# Fitting a minibinder to a Congregibacter DNA methyltransferase

How can two helices grip a surface that mixes oily side chains, carboxylates and exposed backbone? Burying the first is favorable, but covering the others costs energy unless the binder replaces their bonds to water. That is the problem posed by this methylated-DNA--[protein]-cysteine S-methyltransferase from an unclassified Congregibacter.

Target sequence, possibly one domain of the protein: MLFHLFETNFGTCAIGWNDIGLARVQLPESTPAETEARMIAANMTSAPATLPSFAREARDALLAYFSGEAVAMEDLVLDYSLVSPFNALIYRALRGVPRGEIVSYGDLAKEIGQPGAARAVGIVMSKNPWPVVVPCHRVIGANGKLTGFSAYGGVDTKLSLLTLEGTQFGDTPGLFDDPFFSEE

Starting binder, 71 residues: QSSKPYEEMSPRERKRYDQRLGAYERFVEAQARAMARYAEYGDKMSEKRRERVLRLIRIFGRLASRILPQL

This is the structural model for those sequences.
Amino acid sequence: MLFHLFETNFGTCAIGWNDIGLARVQLPESTPAETEARMIAANMTSAPATLPSFAREARDALLAYFSGEAVAMEDLVLDYSLVSPFNALIYRALRGVPRGEIVSYGDLAKEIGQPGAARAVGIVMSKNPWPVVVPCHRVIGANGKLTGFSAYGGVDTKLSLLTLEGTQFGDTPGLFDDPFFSEE
Amino acid sequence: QSSKPYEEMSPRERKRYDQRLGAYERFVEAQARAMARYAEYGDKMSEKRRERVLRLIRIFGRLASRILPQL
Repeated sequence: MLFHLFETNFGTCAIGWNDIGLARVQLPESTPAETEARMIAANMTSAPATLPSFAREARDALLAYFSGEAVAMEDLVLDYSLVSPFNALIYRALRGVPRGEIVSYGDLAKEIGQPGAARAVGIVMSKNPWPVVVPCHRVIGANGKLTGFSAYGGVDTKLSLLTLEGTQFGDTPGLFDDPFFSEE
Repeated sequence: QSSKPYEEMSPRERKRYDQRLGAYERFVEAQARAMARYAEYGDKMSEKRRERVLRLIRIFGRLASRILPQL
């Protein structure tokens, strides 16, 4: 599998792919070298200068997104064969949640025909290979908790993505009363 | 990238510019709110919450400063 590093307003990102589609989106680590190390640890090799058109399209969409532009990401080609059929069902449903909107874990569980499976959905969010493209940052707890985000900065990154999108959500704008971080 | 004057932009270019400007404004506002909360409640916060608020102030400021040259 090949990868490509690129600089965004959020820091250095990477995309990884195979002959089927995108295999990984890596949000910025604290340094470009750390972002690269994540891709190498995933057994990927740095790509030559010329990218396949679907990989170039994904990079360009992410560059525009991190600049604040509204870009369509639902047509970016992902290799769903890398995840279980259950996880793929959830990720496909989540790609339908528009920029600037949020859903609960329970709402997403209902959408896939599995009411009561909110905890399982949360675990699936923590394993998302394609953050932003599969917008796991748009899923929140029913009580407004920001959970299940695995990128560098965790919930700080989730909050920054929601701010970038212009999302309004409950008590998270009141940074003082975020119940998740202090008391886990 | 050299920015052209807004008046010389196409409608599509203006839409993209307005979206970037909106993102810039949201990060500036988020930073200002975090700073105001810190100034008012900083002594009443737990150490963990204080550090998170200070970190968010830095993050939002950095993101705003990275968007600004694209305007």

All structures and effects here come from a structural model and, though plausible, are unverified by experiment. Every mutation is in the binder, and each mutant is made from and compared with the best design so far, the incumbent.

## The faces of the two helices

What does F27N+R49I+F60L+I67F do? Binder Phe27 packs against target Phe10, Ser160, Thr163 and Leu164, and Phe60 against target Leu159; the other two make only glancing contact.

Result: It is predicted to be severely damaging, with no reliable pose. Losing two rings from the hydrophobic center is a plausible cause, though no mutation is isolated.

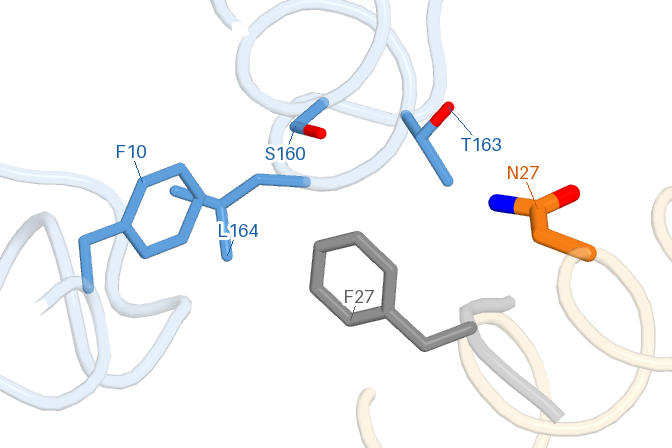
F27N on the earlier pose beside target Phe10, Ser160, Thr163 and Leu164, with the old side chain gray, the new orange and the target blue. In every panel, a dashed line is a polar contact in that particular model; the description keeps to bonds found in a majority of the models.

What about A23T, where binder Ala23 just brushes target Ser67, Gly68 and Leu164?

Result: Binding is predicted to weaken. Threonine does pack against target Gly68 and Leu164, but its branched side chain may hold the helix away.

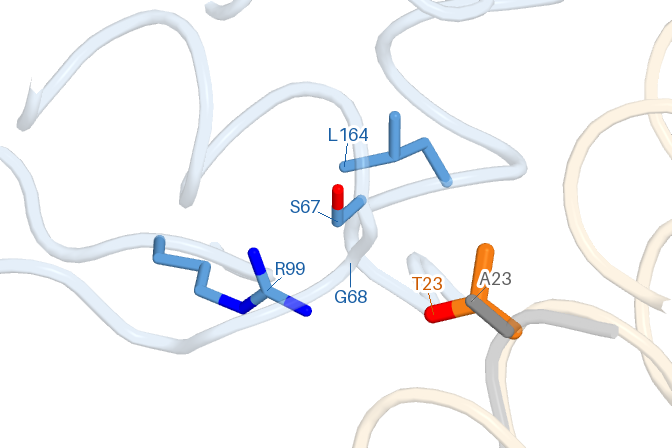
A23T near target Ser67, Gly68 and Leu164.

How does R52Q+R55K+L56F+I67L fare? Both binder arginines form salt bridges with target Asp156, Leu56 rests on target Asp156 and Leu159, and Ile67 is marginal.

Result: The mutant is predicted to weaken binding greatly. Binder Gln52 still touches target Asp156 and Phe56 meets target Leu159 and Phe176, but Lys55 and Leu67 have no lasting partner. The loss of both salt bridges probably matters.

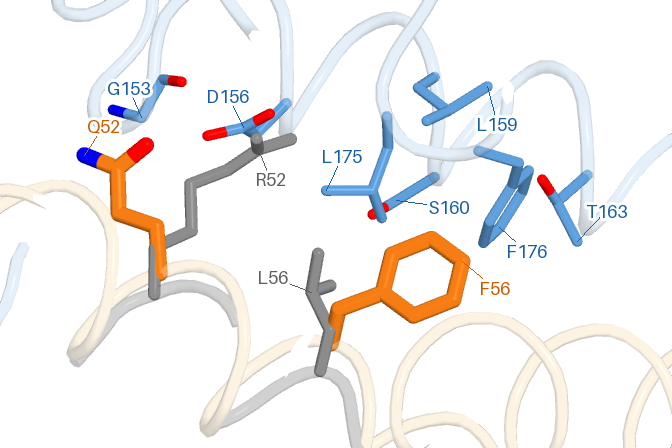
L56F and R52Q near target Asp156, Leu159 and Phe176, with the old binder laid onto the new pose.

What happens with A23R, at that light contact with target Ser67, Gly68 and Leu164?

Result: Arginine is predicted to be highly damaging, and the placement becomes uncertain. As with threonine, space seems the likely limit.

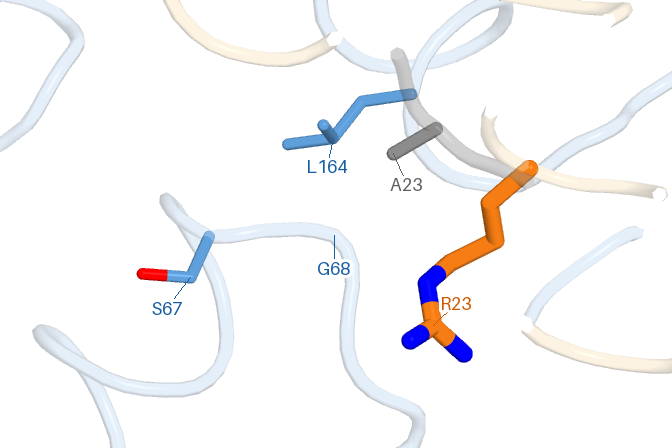
A23R near target Ser67, Gly68 and Leu164.

And R16L+A23N+R55N+Q70N? Besides changing Ala23, this replaces binder Arg16 against target Glu69, Arg55 paired with target Asp156, and Gln70, hydrogen-bonded to target Asn9.

Result: A large weakening of binding is predicted, without a dependable pose. Crowding at position 23 and lost polar partners could both contribute.

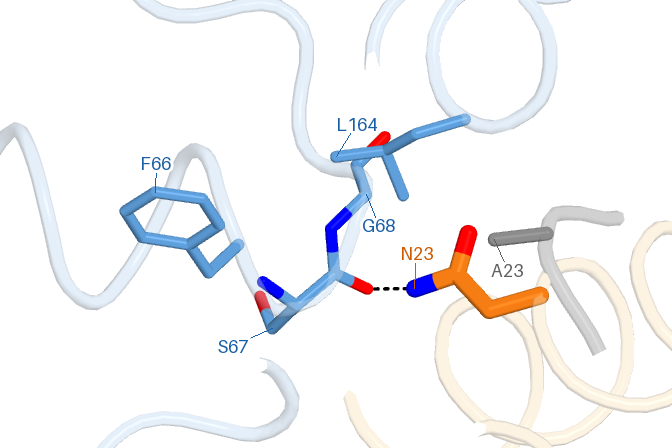
A23N near target Phe66, Ser67, Gly68 and Leu164.

## The polar rim and its neighbors

What follows from R20Y+R26K+F27Y+K48L? Binder Arg20 touches target Ser67 and pairs with Glu69, while Arg26 hydrogen-bonds to the backbone of target Thr163 and Leu164. Phe27 fills the hydrophobic center, and Lys48 grazes target Glu184.

Result: The set is predicted to be very damaging, and the model cannot place it confidently. Tyrosine cannot keep a salt bridge and lysine offers fewer hydrogen-bond donors, but the blame cannot be divided.

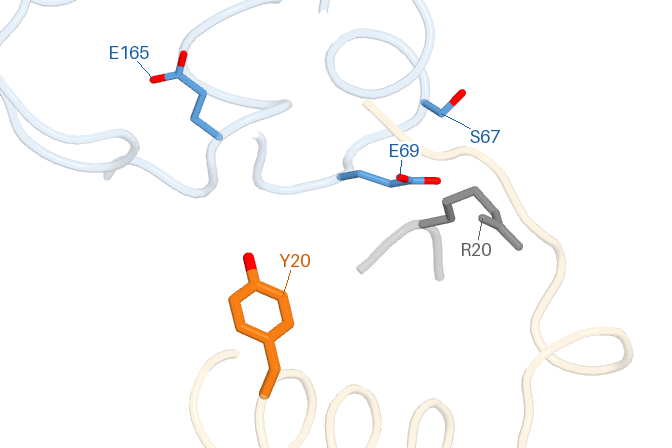
R20Y on the earlier pose near target Ser67, Glu69 and Glu165.

What does K48L do alone, given that faint contact with target Glu184?

Result: It too is predicted to weaken binding sharply, leaving no trustworthy pose. The contacts do not explain this, though positive charge near the target's acidic tail may help. The previous mutant's outcome therefore says little about its other mutations.

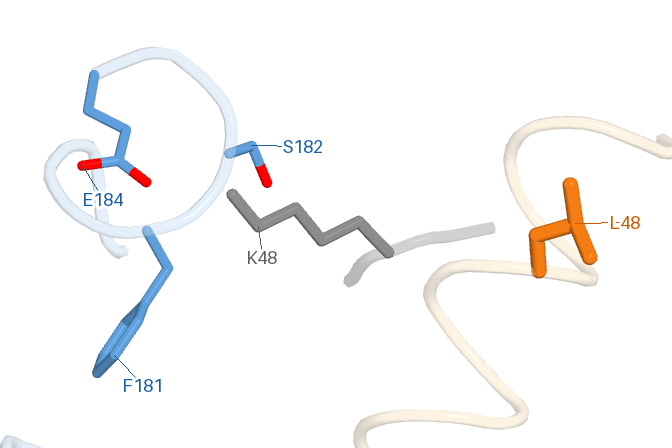
K48L on the earlier pose near target Phe181, Ser182 and Glu184.

How about Q19R? Binder Gln19 lies against target Glu69 and Ala70 and hydrogen-bonds to the latter's backbone.

Result: The change is predicted to be strongly damaging, with no settled pose. Despite the neighboring glutamate, arginine may be too long here, or be repelled by target Arg99.

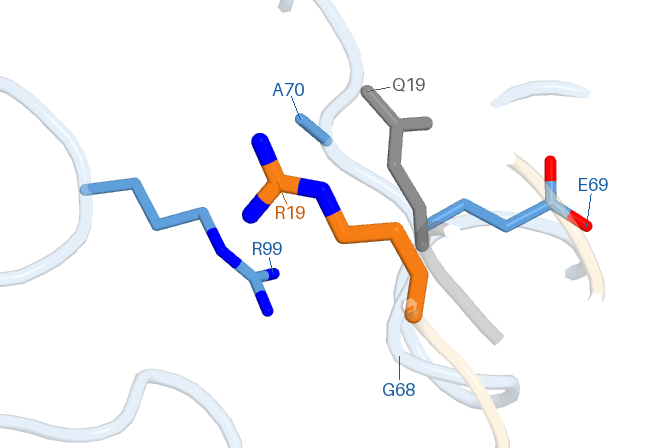
Q19R near target Glu69, Ala70 and Arg99.

What comes of A23Q+A34S+L56F+Q70T? Binder Ala23 sits by target Gly68, Ala34 has no steady partner, Leu56 meets target Asp156 and Leu159, and Gln70 bonds to target Asn9.

Result: Binding is predicted to weaken markedly, and the pose is unreliable. This fits a size limit at position 23, although Phe56 also appeared in an earlier poor mutant.

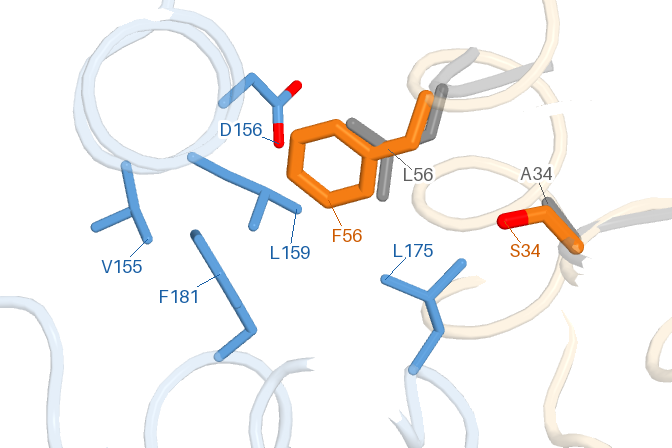
L56F and A34S on the earlier pose near target Val155, Asp156, Leu159 and Phe181.

## The Asn9 loop, the center and the target's tail

What does R20N+R37D+R66Q+Q70L bring? Binder Arg20 pairs with target Glu69, and Arg37 skims target Phe176. Arg66 pairs with target Glu7 and bonds to the backbone of target Thr8 and Asn9, while Gln70 also bonds to Asn9.

Result: It is predicted to be heavily damaging. Asn20 and Leu70 lose contact, and Asp37 and Gln66 scarcely reach the target. The binder shifts toward target Ser67 and releases Glu69 and Ala70, probably because anchors on both helices are gone.

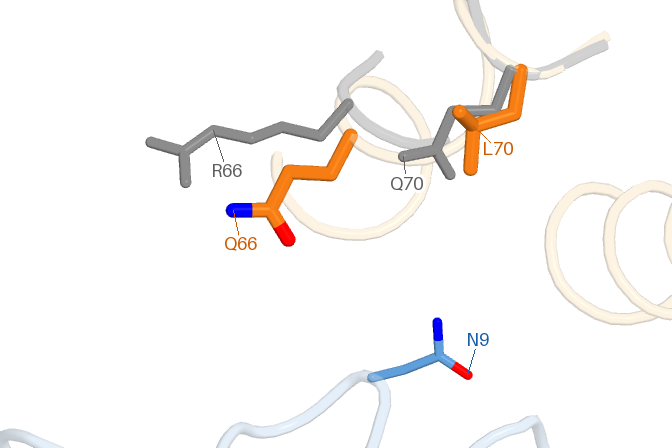
R66Q and Q70L near target Asn9, with the old binder laid onto the new pose.

And F27M+R37K+Y41W+R49F? Binder Phe27 lies on target Phe10 and Leu164, the arginines lightly touch the target's tail, and Tyr41 has no regular contact.

Result: A severe weakening of binding is predicted, with no credible pose. Flexible methionine may replace a flat ring poorly, but the other mutations could be responsible.

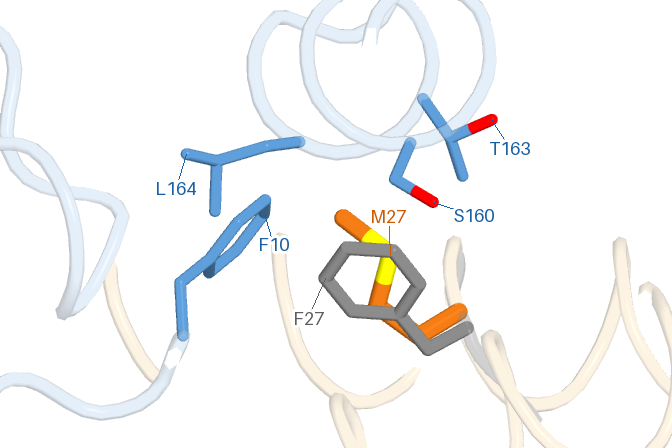
F27M on the earlier pose near target Phe10, Ser160, Thr163 and Leu164.

What is the effect of R66K, at the arginine that pairs with target Glu7 and bonds to the backbone of Thr8 and Asn9?

Result: Lysine is predicted to strengthen binding, and this mutant becomes the incumbent. Lys66 keeps only packing against target Asn9, while binder Leu56 gains target Phe176. The contacts give no clear explanation; perhaps shedding those bonds lets the helix settle better.

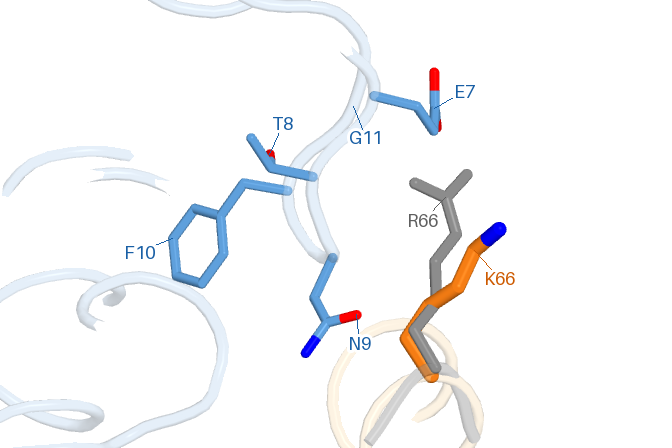
R66K near target Glu7, Thr8, Asn9 and Phe10.

How does R37S+R49L+K66S+I67E compare? In the incumbent, binder Arg37 bonds to the backbone of target Phe176 and pairs with Asp177. Arg49 rests on target Phe181, Lys66 rests on target Asn9, and Ile67 brushes Asn9.

Result: The combination is predicted to be very damaging. Binder Ser37 and Leu49 pack on the target's tail and Glu67 bonds to target Asn9, but Ser66 loses contact and the pose shifts, breaking the bond to target Ala70. Removing three positive charges and adding a negative one likely suits this acidic surface badly.

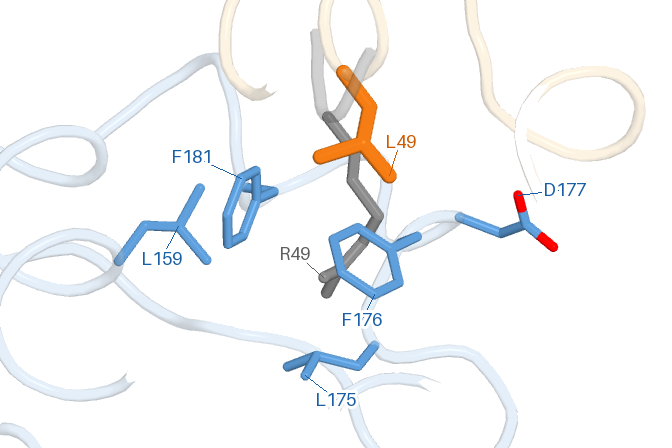
R49L near target Phe176, Asp177 and Phe181, with the old binder laid onto the new pose.

What about K48R+R52G+L56S+L63F? Binder Lys48 now has no steady partner, Arg52 touches target Val155 and pairs with Asp156, Leu56 meets target Asp156, Leu159 and Phe176, and Leu63 meets target Phe10.

Result: Binding is predicted to weaken. Binder Phe63 reaches target Asn9, Phe10, Phe66 and Leu164, but binder Phe27 loses target Phe10, so the rings may compete. Gly52 and Ser56 also give up most of their predecessors' contacts, and Arg48 only grazes target Glu184.

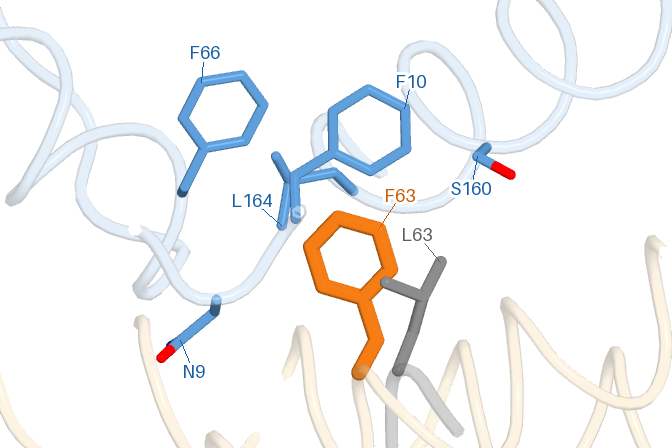
L63F near target Asn9, Phe10, Phe66 and Leu164.

## The outer surface and the flanks

What does S10T+R14Q+Q19D+E25N do? Of these binder residues, only Gln19 steadily touches the target, at Glu69 and the Ala70 backbone.

Result: It is predicted to be advantageous and becomes the incumbent, retaining R66K. Asp19 preserves both contacts, and the others stay clear. A short acid may suit the neighborhood of target Arg99 better than arginine does, but no single mutation can take credit.

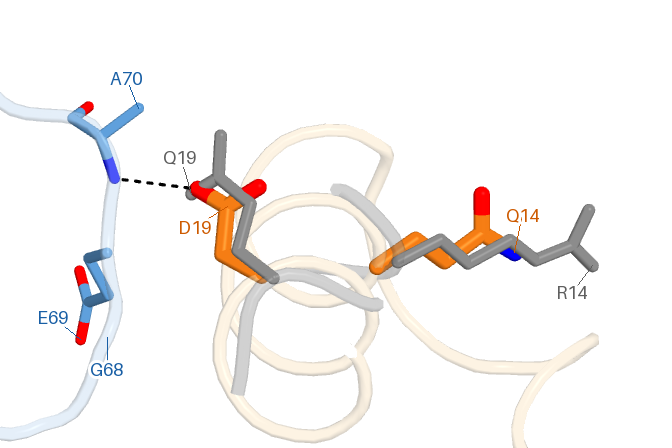
Q19D and R14Q, with target Gly68, Glu69 and Ala70.

And Q1S, at the binder's N-terminus, which has no target partner?

Result: It is predicted to be tolerated, with essentially no change, so the incumbent stays. Serine makes no contact either, which probably explains the indifference.

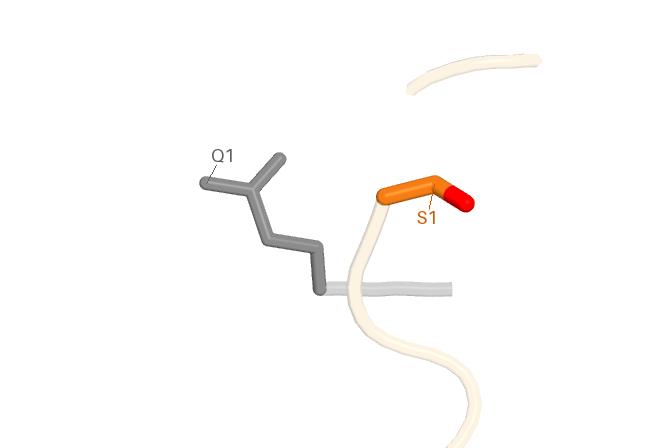
Q1S, with no target residue close enough to draw.

What happens with R33K+A34E+K48R+R52H? Binder Arg33 packs on target Phe176, Ala34 grazes it, Lys48 is free, and Arg52 holds target Val155 and Asp156.

Result: The mutant is predicted to weaken binding drastically, and its pose is uncertain. Mostly neutral histidine is a likely poor partner for target Asp156, and glutamate may be unwelcome near the acidic tail.

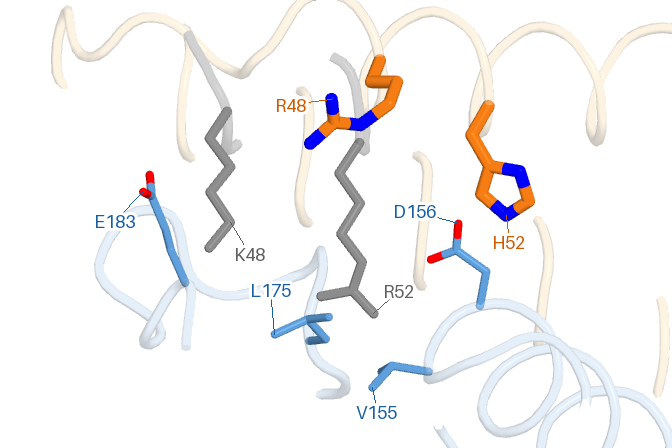
R52H and K48R on the earlier pose near target Val155, Asp156 and Glu183.

## The whole interface

The best design carries S10T+R14Q+Q19D+E25N+R66K and is predicted, with a confident interface, to bind far better than the start.

Final sequence: QSSKPYEEMTPREQKRYDDRLGAYNRFVEAQARAMARYAEYGDKMSEKRRERVLRLIRIFGRLASKILPQL

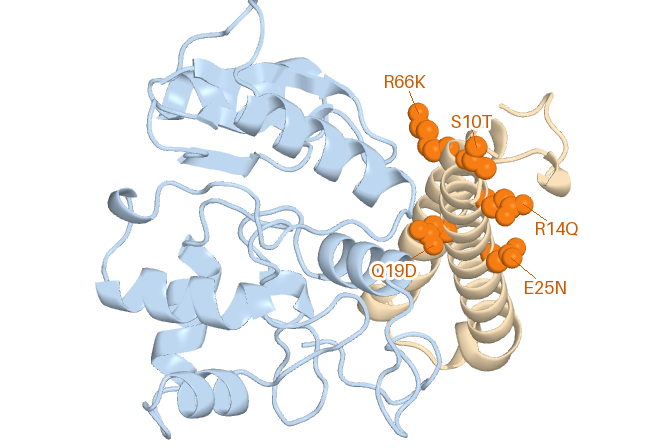
The final complex, with the target pale blue, the binder pale orange and the changed side chains as orange spheres.

What does this target want? The predictions favor a hydrophobic center, with binder Phe27, Leu56, Phe60 and Leu63 covering target Phe10, Leu159 and Leu164. Around it they favor binder arginines: Arg20 for target Glu69, Arg26 for the Thr163 and Leu164 backbone, Arg52 and Arg55 for Asp156, and Arg33, Arg37 and Arg49 along the tail. These preferences rest largely on modelled contacts and combined mutations.

Single mutations give firmer guidance, favoring small Ala23, lysine over arginine at binder position 66 beside target Asn9, and lysine over leucine at 48. Position 19 accommodates glutamine or aspartate bonding to the target's Ala70 backbone. The predictions argue against arginine there, against bulk at 23, and against trading the rim's positive charges for extra packing.